# Refining a minibinder against an IS200-like transposase domain

The starting design was a helical minibinder of 89 residues that laid its first two helices against loops of the target, a transposase IS200-like domain-containing protein from unclassified Gemmatimonadota. Every structure and outcome here was computed, and none came from an assay.

Target sequence: MPAHRIYIHLTWSTLARRPMIDVPTRAFLDEFFRRIAIQERVTIMALGFLRTHVHLLVRTAPRYDLPRLVQLLKGGSSYAASRQPANVLGLRWNREYSATSVSPRLLREPVTYIQSQSSRHPSEAIPP

Starting design: SKEEEDLVELFGDWGKRLNKAIKAGDKDKAQRIMKAITAQLKHLMKDRPREDAALMKRVLRRLKKKGMPEEVIKMLEKAVDRVLKELLQ

Predicted complex (target, then binder):
Amino acid sequence: MPAHRIYIHLTWSTLARRPMIDVPTRAFLDEFFRRIAIQERVTIMALGFLRTHVHLLVRTAPRYDLPRLVQLLKGGSSYAASRQPANVLGLRWNREYSATSVSPRLLREPVTYIQSQSSRHPSEAIPP
Amino acid sequence: SKEEEDLVELFGDWGKRLNKAIKAGDKDKAQRIMKAITAQLKHLMKDRPREDAALMKRVLRRLKKKGMPEEVIKMLEKAVDRVLKELLQ
């Protein structure tokens, strides 16, 4: 078990902030991102969605290629979503993403922040 | 601007999907694409309908110069104009 405590808060948005993340899309993305995390041996600490945004807190190894994770999550989900017949507009992400280190001693705040996105941003919350 | 460049990419992608459906003769899919685009435009333009419509028309002029088919450009322009009128009522 590595003793490394490297936590990265990742945030990115839909292209042009298009409000495309609805209940079925969130379910698809949640399953897809968790599958990629297992594949890449990255631990998801928290994962939150709004209509236009993804917030993801991960724990990684020191040598893990973070841009690779982002490409697999964003590019992979964009590709997989485009193969769904009901999704005629596909899923496109903004090219940019935010990556910020998080102190291990302060993890509770980012986890709570990510888990409460809908209540913090009711106008951007995914409708039931 | 970043906002304009994002819209060039977004409308470019929408236009390619619409053109592909038209070239395949898939009228039902082209209609579903246009209905989905209209719904998205209502959300995108709701806070600044006049400003966003002007920006989107500038974006469509750029896409026309880049070779997007005129039929597709006209369909997207009509959608922007229809949504603008609806939001201004």

On the binder's first helix, Asp6 and Leu10 rested against target Leu15 and Ala16, while Glu9 and Asp13 paired with target Arg92. Binder Trp14 lay against target Arg18 and Leu89. The second helix covered target Val88 and Leu89 with a largely hydrophobic patch, then ran on to meet target Arg18 and Pro19.

## Design 1

Glutamate 77, on the binder's fourth helix and without any lasting target contact, was swapped to aspartate. Predicted affinity stayed about level with the starting design, which was kept. Asp77 made no lasting contact either, so shortening this remote acid probably changed little at the interface.

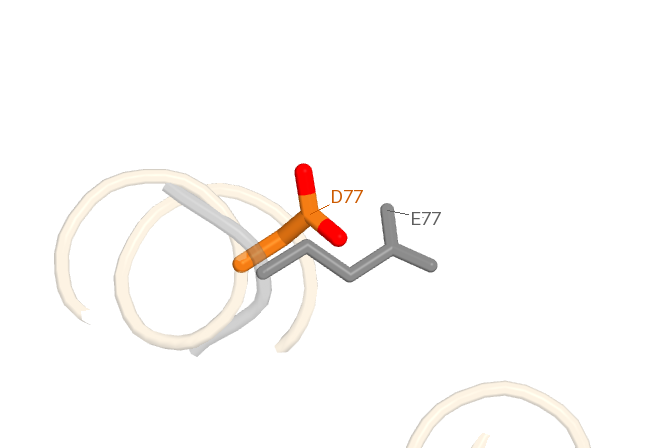
Glutamate 77 to aspartate, with the old side chain gray and the new one orange; target residues, blue in the close-ups, are here too distant to be drawn. These views use one predicted model apiece and draw its polar contacts as dashes; the text follows the consensus of the predictions, so the two can differ.

## Design 2

This design combined aspartate 6 to asparagine with alanine 36 to isoleucine. Asp6 had touched target Leu15 and Ala16, and Ala36 had sat against target Leu89. Together the swaps hurt predicted binding badly.

Asn6 kept target Ala16, left Leu15 and hydrogen-bonded to Asn94, which lost its bond to binder Lys2. Ile36 still met target Leu89, but binder Arg17 moved its hydrogen bond from that residue's backbone to Val88's. Either lost charge or added bulk could have unsettled the fit.

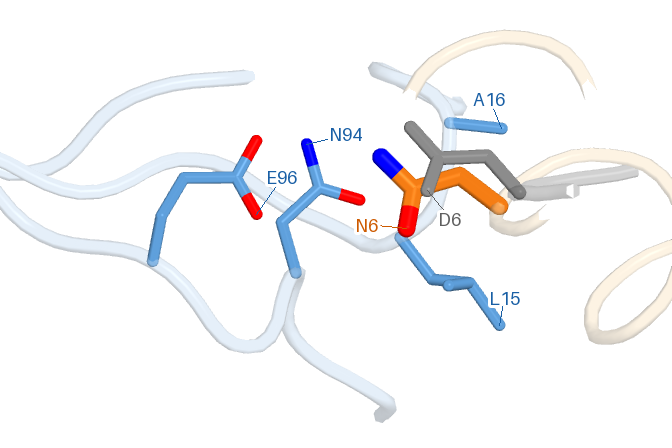
Aspartate 6 to asparagine, with target Leu15, Ala16, Asn94 and Glu96.

## Design 3

Isoleucine 33, which leaned on target Val88 from the second helix, was swapped to tyrosine. For modelled binding, this was detrimental. Tyr33 touched the same valine, so the contacts alone do not explain the loss. Perhaps a flat ring fitted it less snugly than a branched aliphatic group.

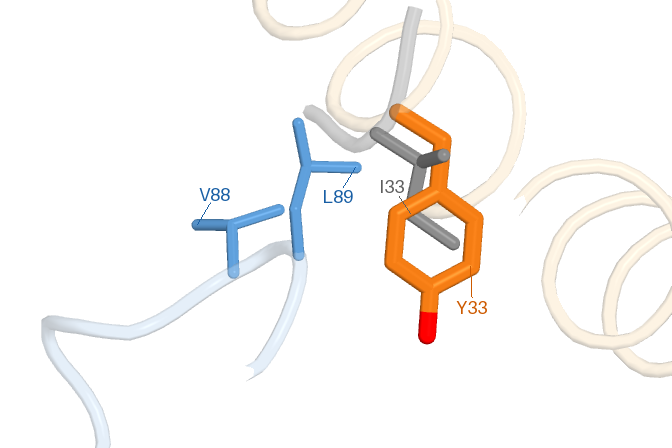
Isoleucine 33 to tyrosine, beside target Val88 and Leu89.

## Design 4

Glutamine 40 was swapped to arginine. From the second helix, the glutamine had hydrogen-bonded to target Arg18 and lain against it and Pro19. The variant was predicted to be a severely compromised binder, with no reliable placement on the target. A longer, positive side chain facing target Arg18 probably brought both crowding and repulsion.

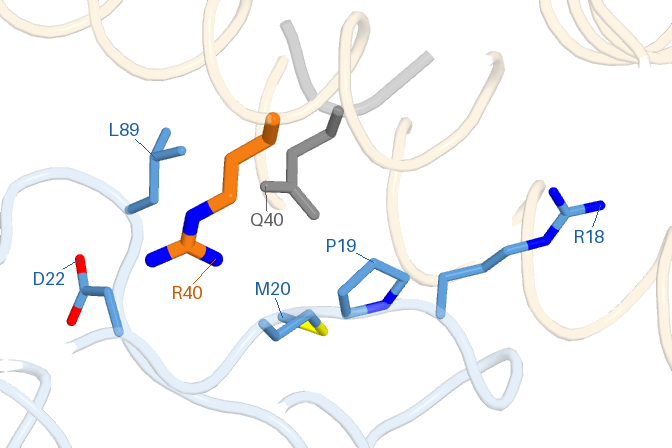
Glutamine 40 to arginine, with target Arg18, Pro19, Met20, Asp22 and Leu89.

## Design 5

The swaps here were isoleucine 33 to lysine and isoleucine 37 to glutamate. The isoleucines had covered target Val88 and Leu89, respectively. Predicted affinity fell sharply, and the modelled complex was too uncertain to read. Putting charges against nonpolar side chains carries a desolvation cost, a likely cause here, though neither swap can be blamed separately.

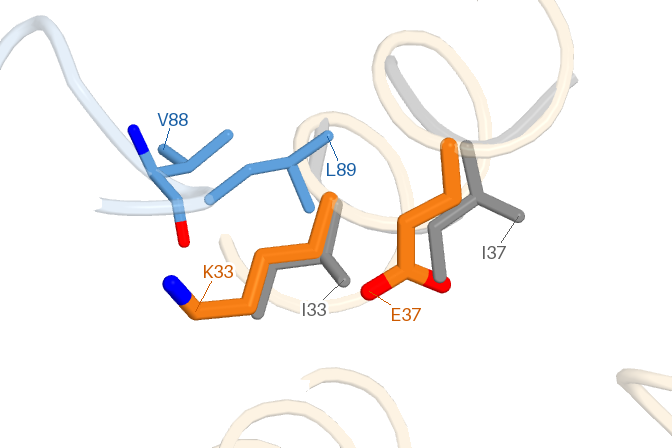
Isoleucine 33 to lysine and isoleucine 37 to glutamate, laid onto the earlier design's pose beside target Val88 and Leu89.

## Design 6

Lysine 2 to threonine came with leucine 10 to tyrosine, both on the first helix. Lys2 had hydrogen-bonded to target Asn94 and touched Glu96, while Leu10 had nestled among target Leu15, Ala16 and Arg18. The pair greatly hurt predicted binding, and no trustworthy pose emerged. Tyrosine may have been too large for the leucine's niche, but losing the lysine could also have mattered.

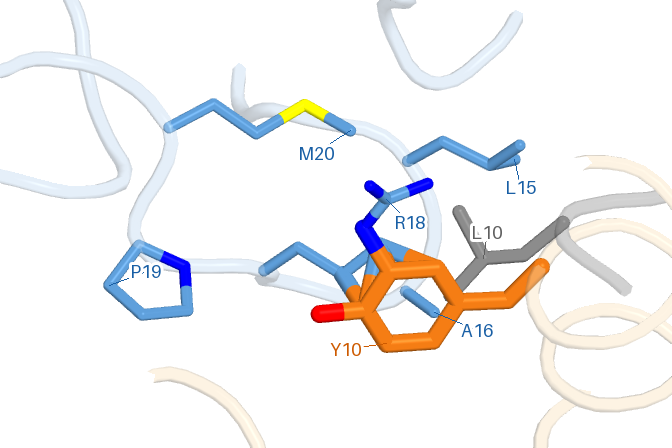
Leucine 10 to tyrosine, among target Leu15, Ala16, Arg18, Pro19 and Met20.

## Design 7

Glutamate 9 was swapped to aspartate. It had lain along target Leu15 and Arg92, forming salt bridges with Arg92 and Arg95. For computed binding, the swap was detrimental.

Asp9 retained only the bridge to target Arg95, and binder Gln40 lost its hydrogen bond to target Arg18. Since the charge was unchanged, glutamate's extra methylene probably supplied needed reach and packing surface.

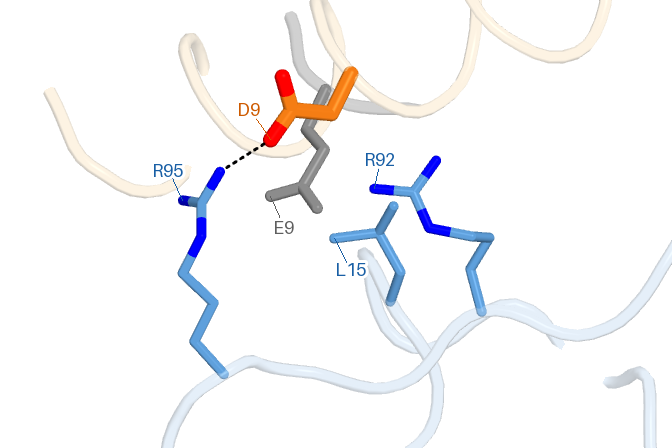
Glutamate 9 to aspartate, with target Leu15, Arg92 and Arg95.

## Design 8

Leucine 10, in its niche among target Leu15, Ala16 and Arg18, was swapped to isoleucine. In the model, the variant behaved as a weaker binder.

Ile10 no longer reached target Ala16. Binder Glu9 also lost its bridge to target Arg95, and binder Gln40 its hydrogen bond to target Arg18. The two residues are isomers, which suggests that shape mattered: branching nearer the backbone fills space differently and suits a helix less well.

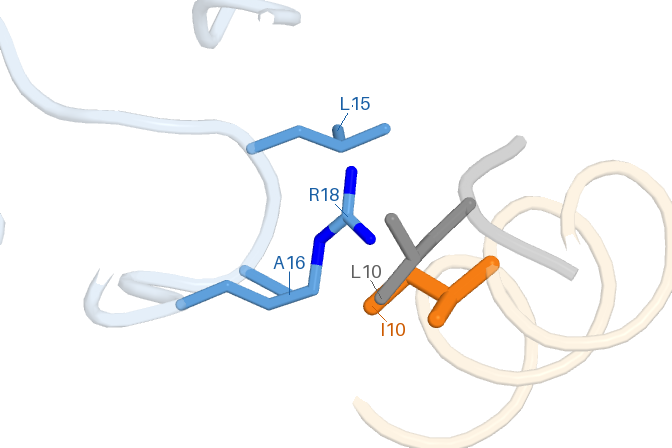
Leucine 10 to isoleucine, with target Leu15, Ala16 and Arg18.

## Design 9

Leucine 44, on the second helix, was swapped to lysine. It had only grazed the target loop from Ala16 to Pro19. Predicted affinity fell relative to the best design so far, still the starting one.

Lys44 hydrogen-bonded to the backbone of target Ala16, while binder Gln40 lost its bond to target Arg18. A positive charge near target Arg17 and Arg18 may have cost more than the new bond returned.

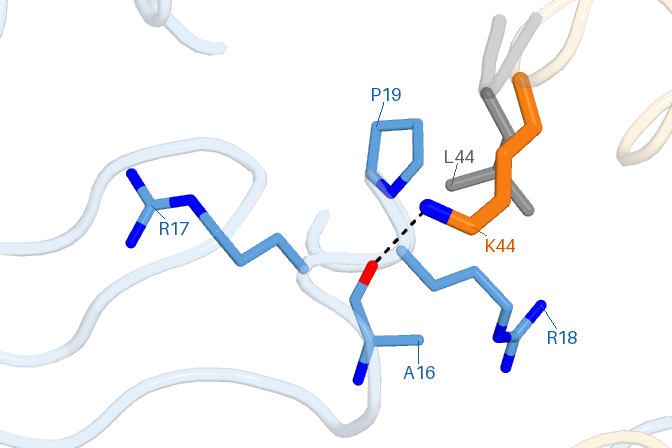
Leucine 44 to lysine, beside target Ala16, Arg17, Arg18 and Pro19.

## Design 10

The same leucine 44, at the fringe of that loop, was next swapped to aspartate. The change hurt predicted binding.

Asp44 lay against target Arg18 in a salt bridge, and binder Arg17 gained a hydrogen bond to target Ser82. However, target Arg18 lost its contact with binder Trp14 and its hydrogen bond to binder Gln40. With both charges disfavored, leucine's nonpolar bulk or its support of the helix may have mattered more than its light contacts implied.

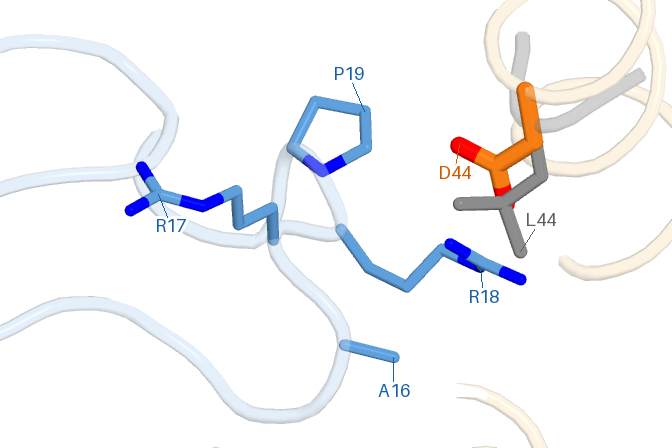
Leucine 44 to aspartate, beside target Ala16, Arg17, Arg18 and Pro19.

## Design 11

Tryptophan 14, which spanned target Arg18 and Leu89 from the first helix, was swapped to aspartate. For predicted binding this was beneficial, and the Asp14 variant was carried forward as the best design so far.

Asp14 formed a salt bridge with target Arg18. Binder Ile33 slipped off target Val88, and binder Gln40 lost its hydrogen bond to target Arg18, so that bond was apparently dispensable. The gain could reflect the new charge pair, relief from a bulky indole, or both.

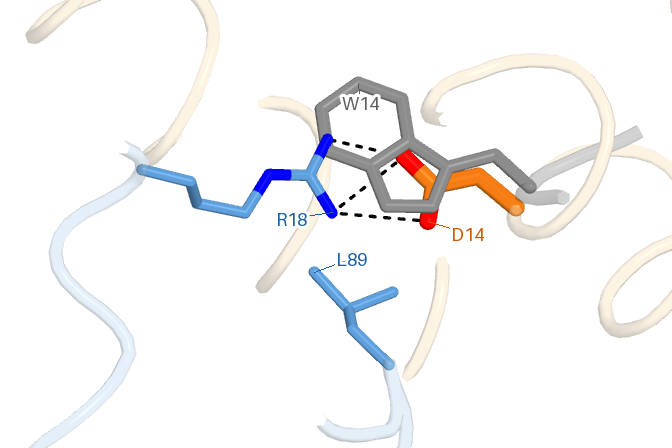
Tryptophan 14 to aspartate, with target Arg18 and Leu89.

## Design 12

With Asp14 in place, histidine 43 was swapped to aspartate. The histidine had rested on target Pro19 from the second helix. The variant was modelled as a far poorer binder than the best design so far.

The binder adopted a different pose, with Asp43 in a salt bridge to target Arg41. Possibly acids at both 14 and 43 competed for target Arg18 in the old arrangement, but the contacts do not establish why it moved.

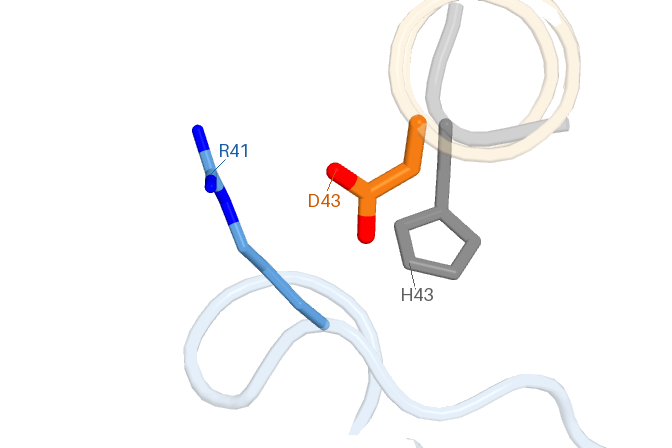
Histidine 43 to aspartate near target Arg41, with the old binder laid onto the new pose.

## Design 13

This design joined glutamate 9 to asparagine with aspartate 13 to glutamate. Both original acids had paired with target Arg92, and Glu9 had also engaged target Arg95 and Leu15. Predicted affinity dropped steeply, leaving no dependable pose. A shorter, neutral residue at 9 plausibly weakened the hold on those arginines, in keeping with design 7, although Glu13's share is unknown.

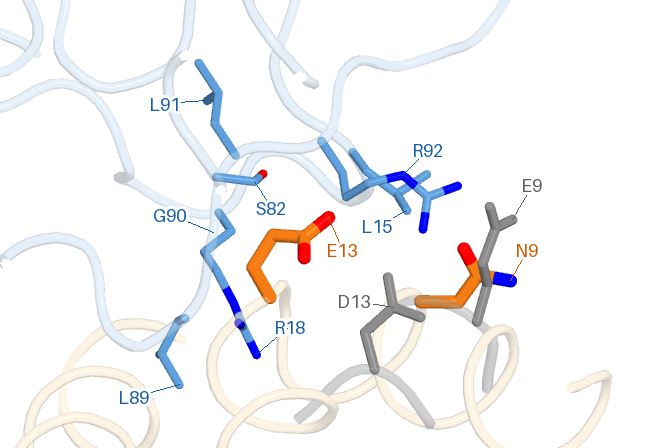
Glutamate 9 to asparagine and aspartate 13 to glutamate, laid onto the earlier design's pose near target residues including Leu15, Leu89 and Arg92.

## Design 14

Lysine 2 to glutamate was combined with isoleucine 37 to valine. In the best design so far, Lys2 hydrogen-bonded to target Asn94, and Ile37 just brushed target Leu89. The changes hurt computed binding severely.

The binder sat differently, with Glu2 skimming target Arg108 and Val37 making no persistent contact. In the old pose Glu2 might have repelled target Glu96, but the smaller valine could have contributed too.

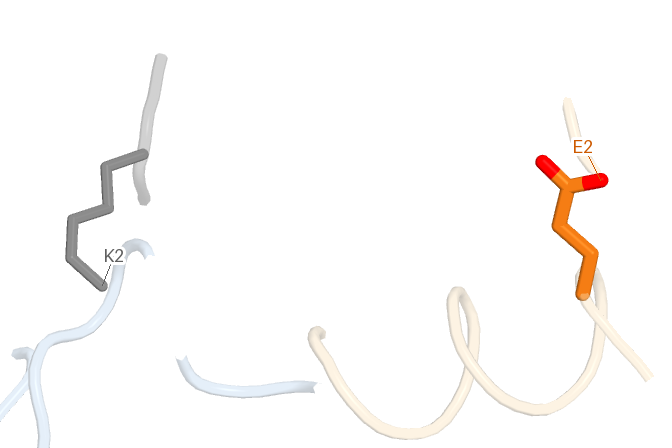
Lysine 2 to glutamate, with the old binder laid onto the new pose and no target residue near enough to draw.

## Design 15

Histidine 43, still resting on target Pro19, was swapped to arginine. For predicted binding, the swap was detrimental.

Arg43 kept the proline contact and hydrogen-bonded to the backbone of target Arg17. Binder Ile33 regained target Val88, and binder Lys46 no longer sat close to the like-charged target Arg51. These changes look favorable and do not explain the result. One possibility is that another positive charge was costly beside this arginine-rich surface.

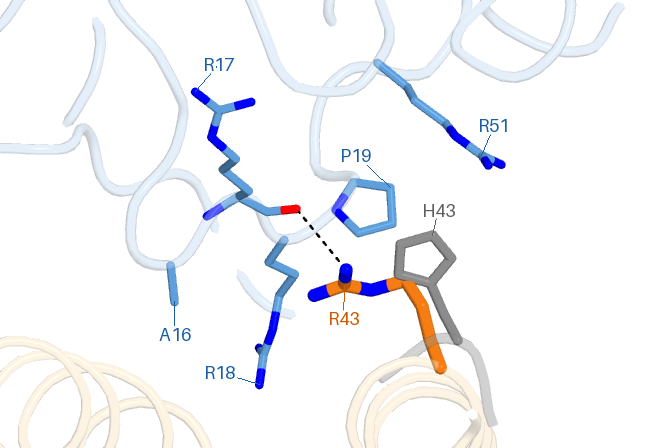
Histidine 43 to arginine, with target Ala16, Arg17, Arg18, Pro19 and Arg51.

## Design 16

Aspartate 14 to phenylalanine was paired with histidine 43 to aspartate. Asp14 had bridged to target Arg18, and His43 had touched target Pro19. The variant was predicted to be an improved binder, and both swaps were kept.

Phe14 settled against target Met20 and Leu89, while Asp43 stayed on target Pro19 and formed salt bridges with Arg18 and Arg51. Binder Gln40 left target Arg18 for a hydrogen bond to the Pro19 backbone, and binder Leu44 now leaned on that arginine. Binder Ile33 recovered target Val88, although binder Asp13 lost its bridge to target Arg92.

Asp43 had fared very badly alongside Asp14, so its effect depended on position 14. It probably took over pairing with target Arg18 while phenylalanine covered nonpolar surface. Phe14 was never tried alone, so the credit belongs to the pair.

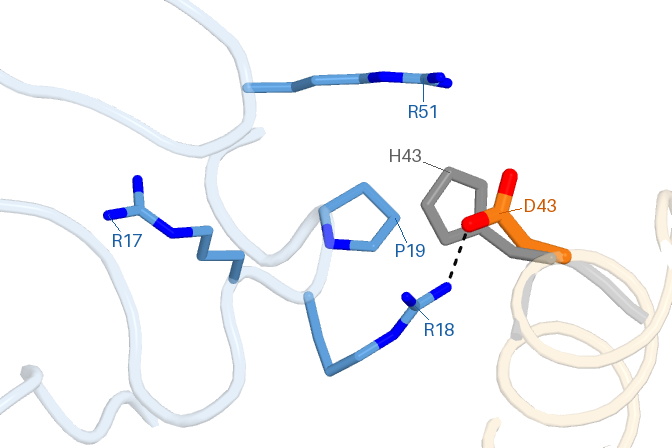
Histidine 43 to aspartate, with target Arg17, Arg18, Pro19 and Arg51.

## The resulting design and what the target wants

Design 16 was the best overall, with a confidently modelled interface and far better predicted binding than the start. Its net swaps were tryptophan 14 to phenylalanine and histidine 43 to aspartate.

Final design: SKEEEDLVELFGDFGKRLNKAIKAGDKDKAQRIMKAITAQLKDLMKDRPREDAALMKRVLRRLKKKGMPEEVIKMLEKAVDRVLKELLQ

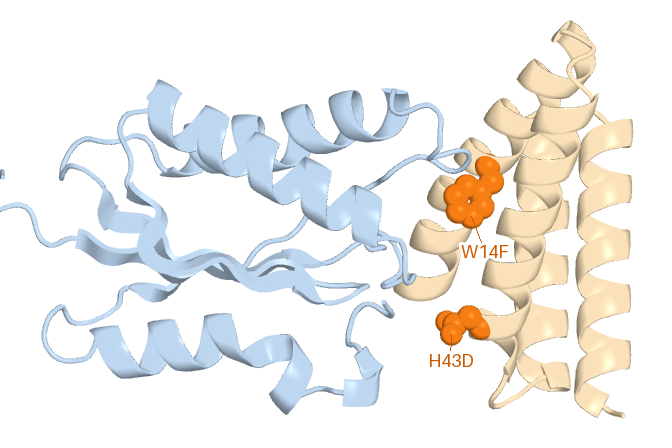
The whole final complex, with the target pale blue, the binder pale orange and the changed side chains, Phe14 and Asp43, as orange spheres.

The predictions favor well-placed acids for the target's arginines and closely fitted nonpolar groups for its hydrophobic loop residues. On the binder's first helix, that means a full-length glutamate at 9 for target Arg92 and Arg95, leucine at 10 against target Leu15, and phenylalanine at 14 against target Met20 and Leu89. On the second, it means Ile33, Ala36 and Ile37 over target Val88 and Leu89, uncharged Gln40 and Leu44, and, together with Phe14, an aspartate at 43 for target Arg18 and Arg51. Binder Lys2 and Asp6 also seem worth keeping, though they, like Ala36 and Ile37, were changed only in paired swaps.

The predictions disfavor positive charge at binder positions 40, 43 and 44, an aspartate at 44, a shorter acid at 9, isoleucine at 10 and tyrosine at 33. They also warn against aspartates at 14 and 43 together: each appeared in an improved design, but only when the other was absent.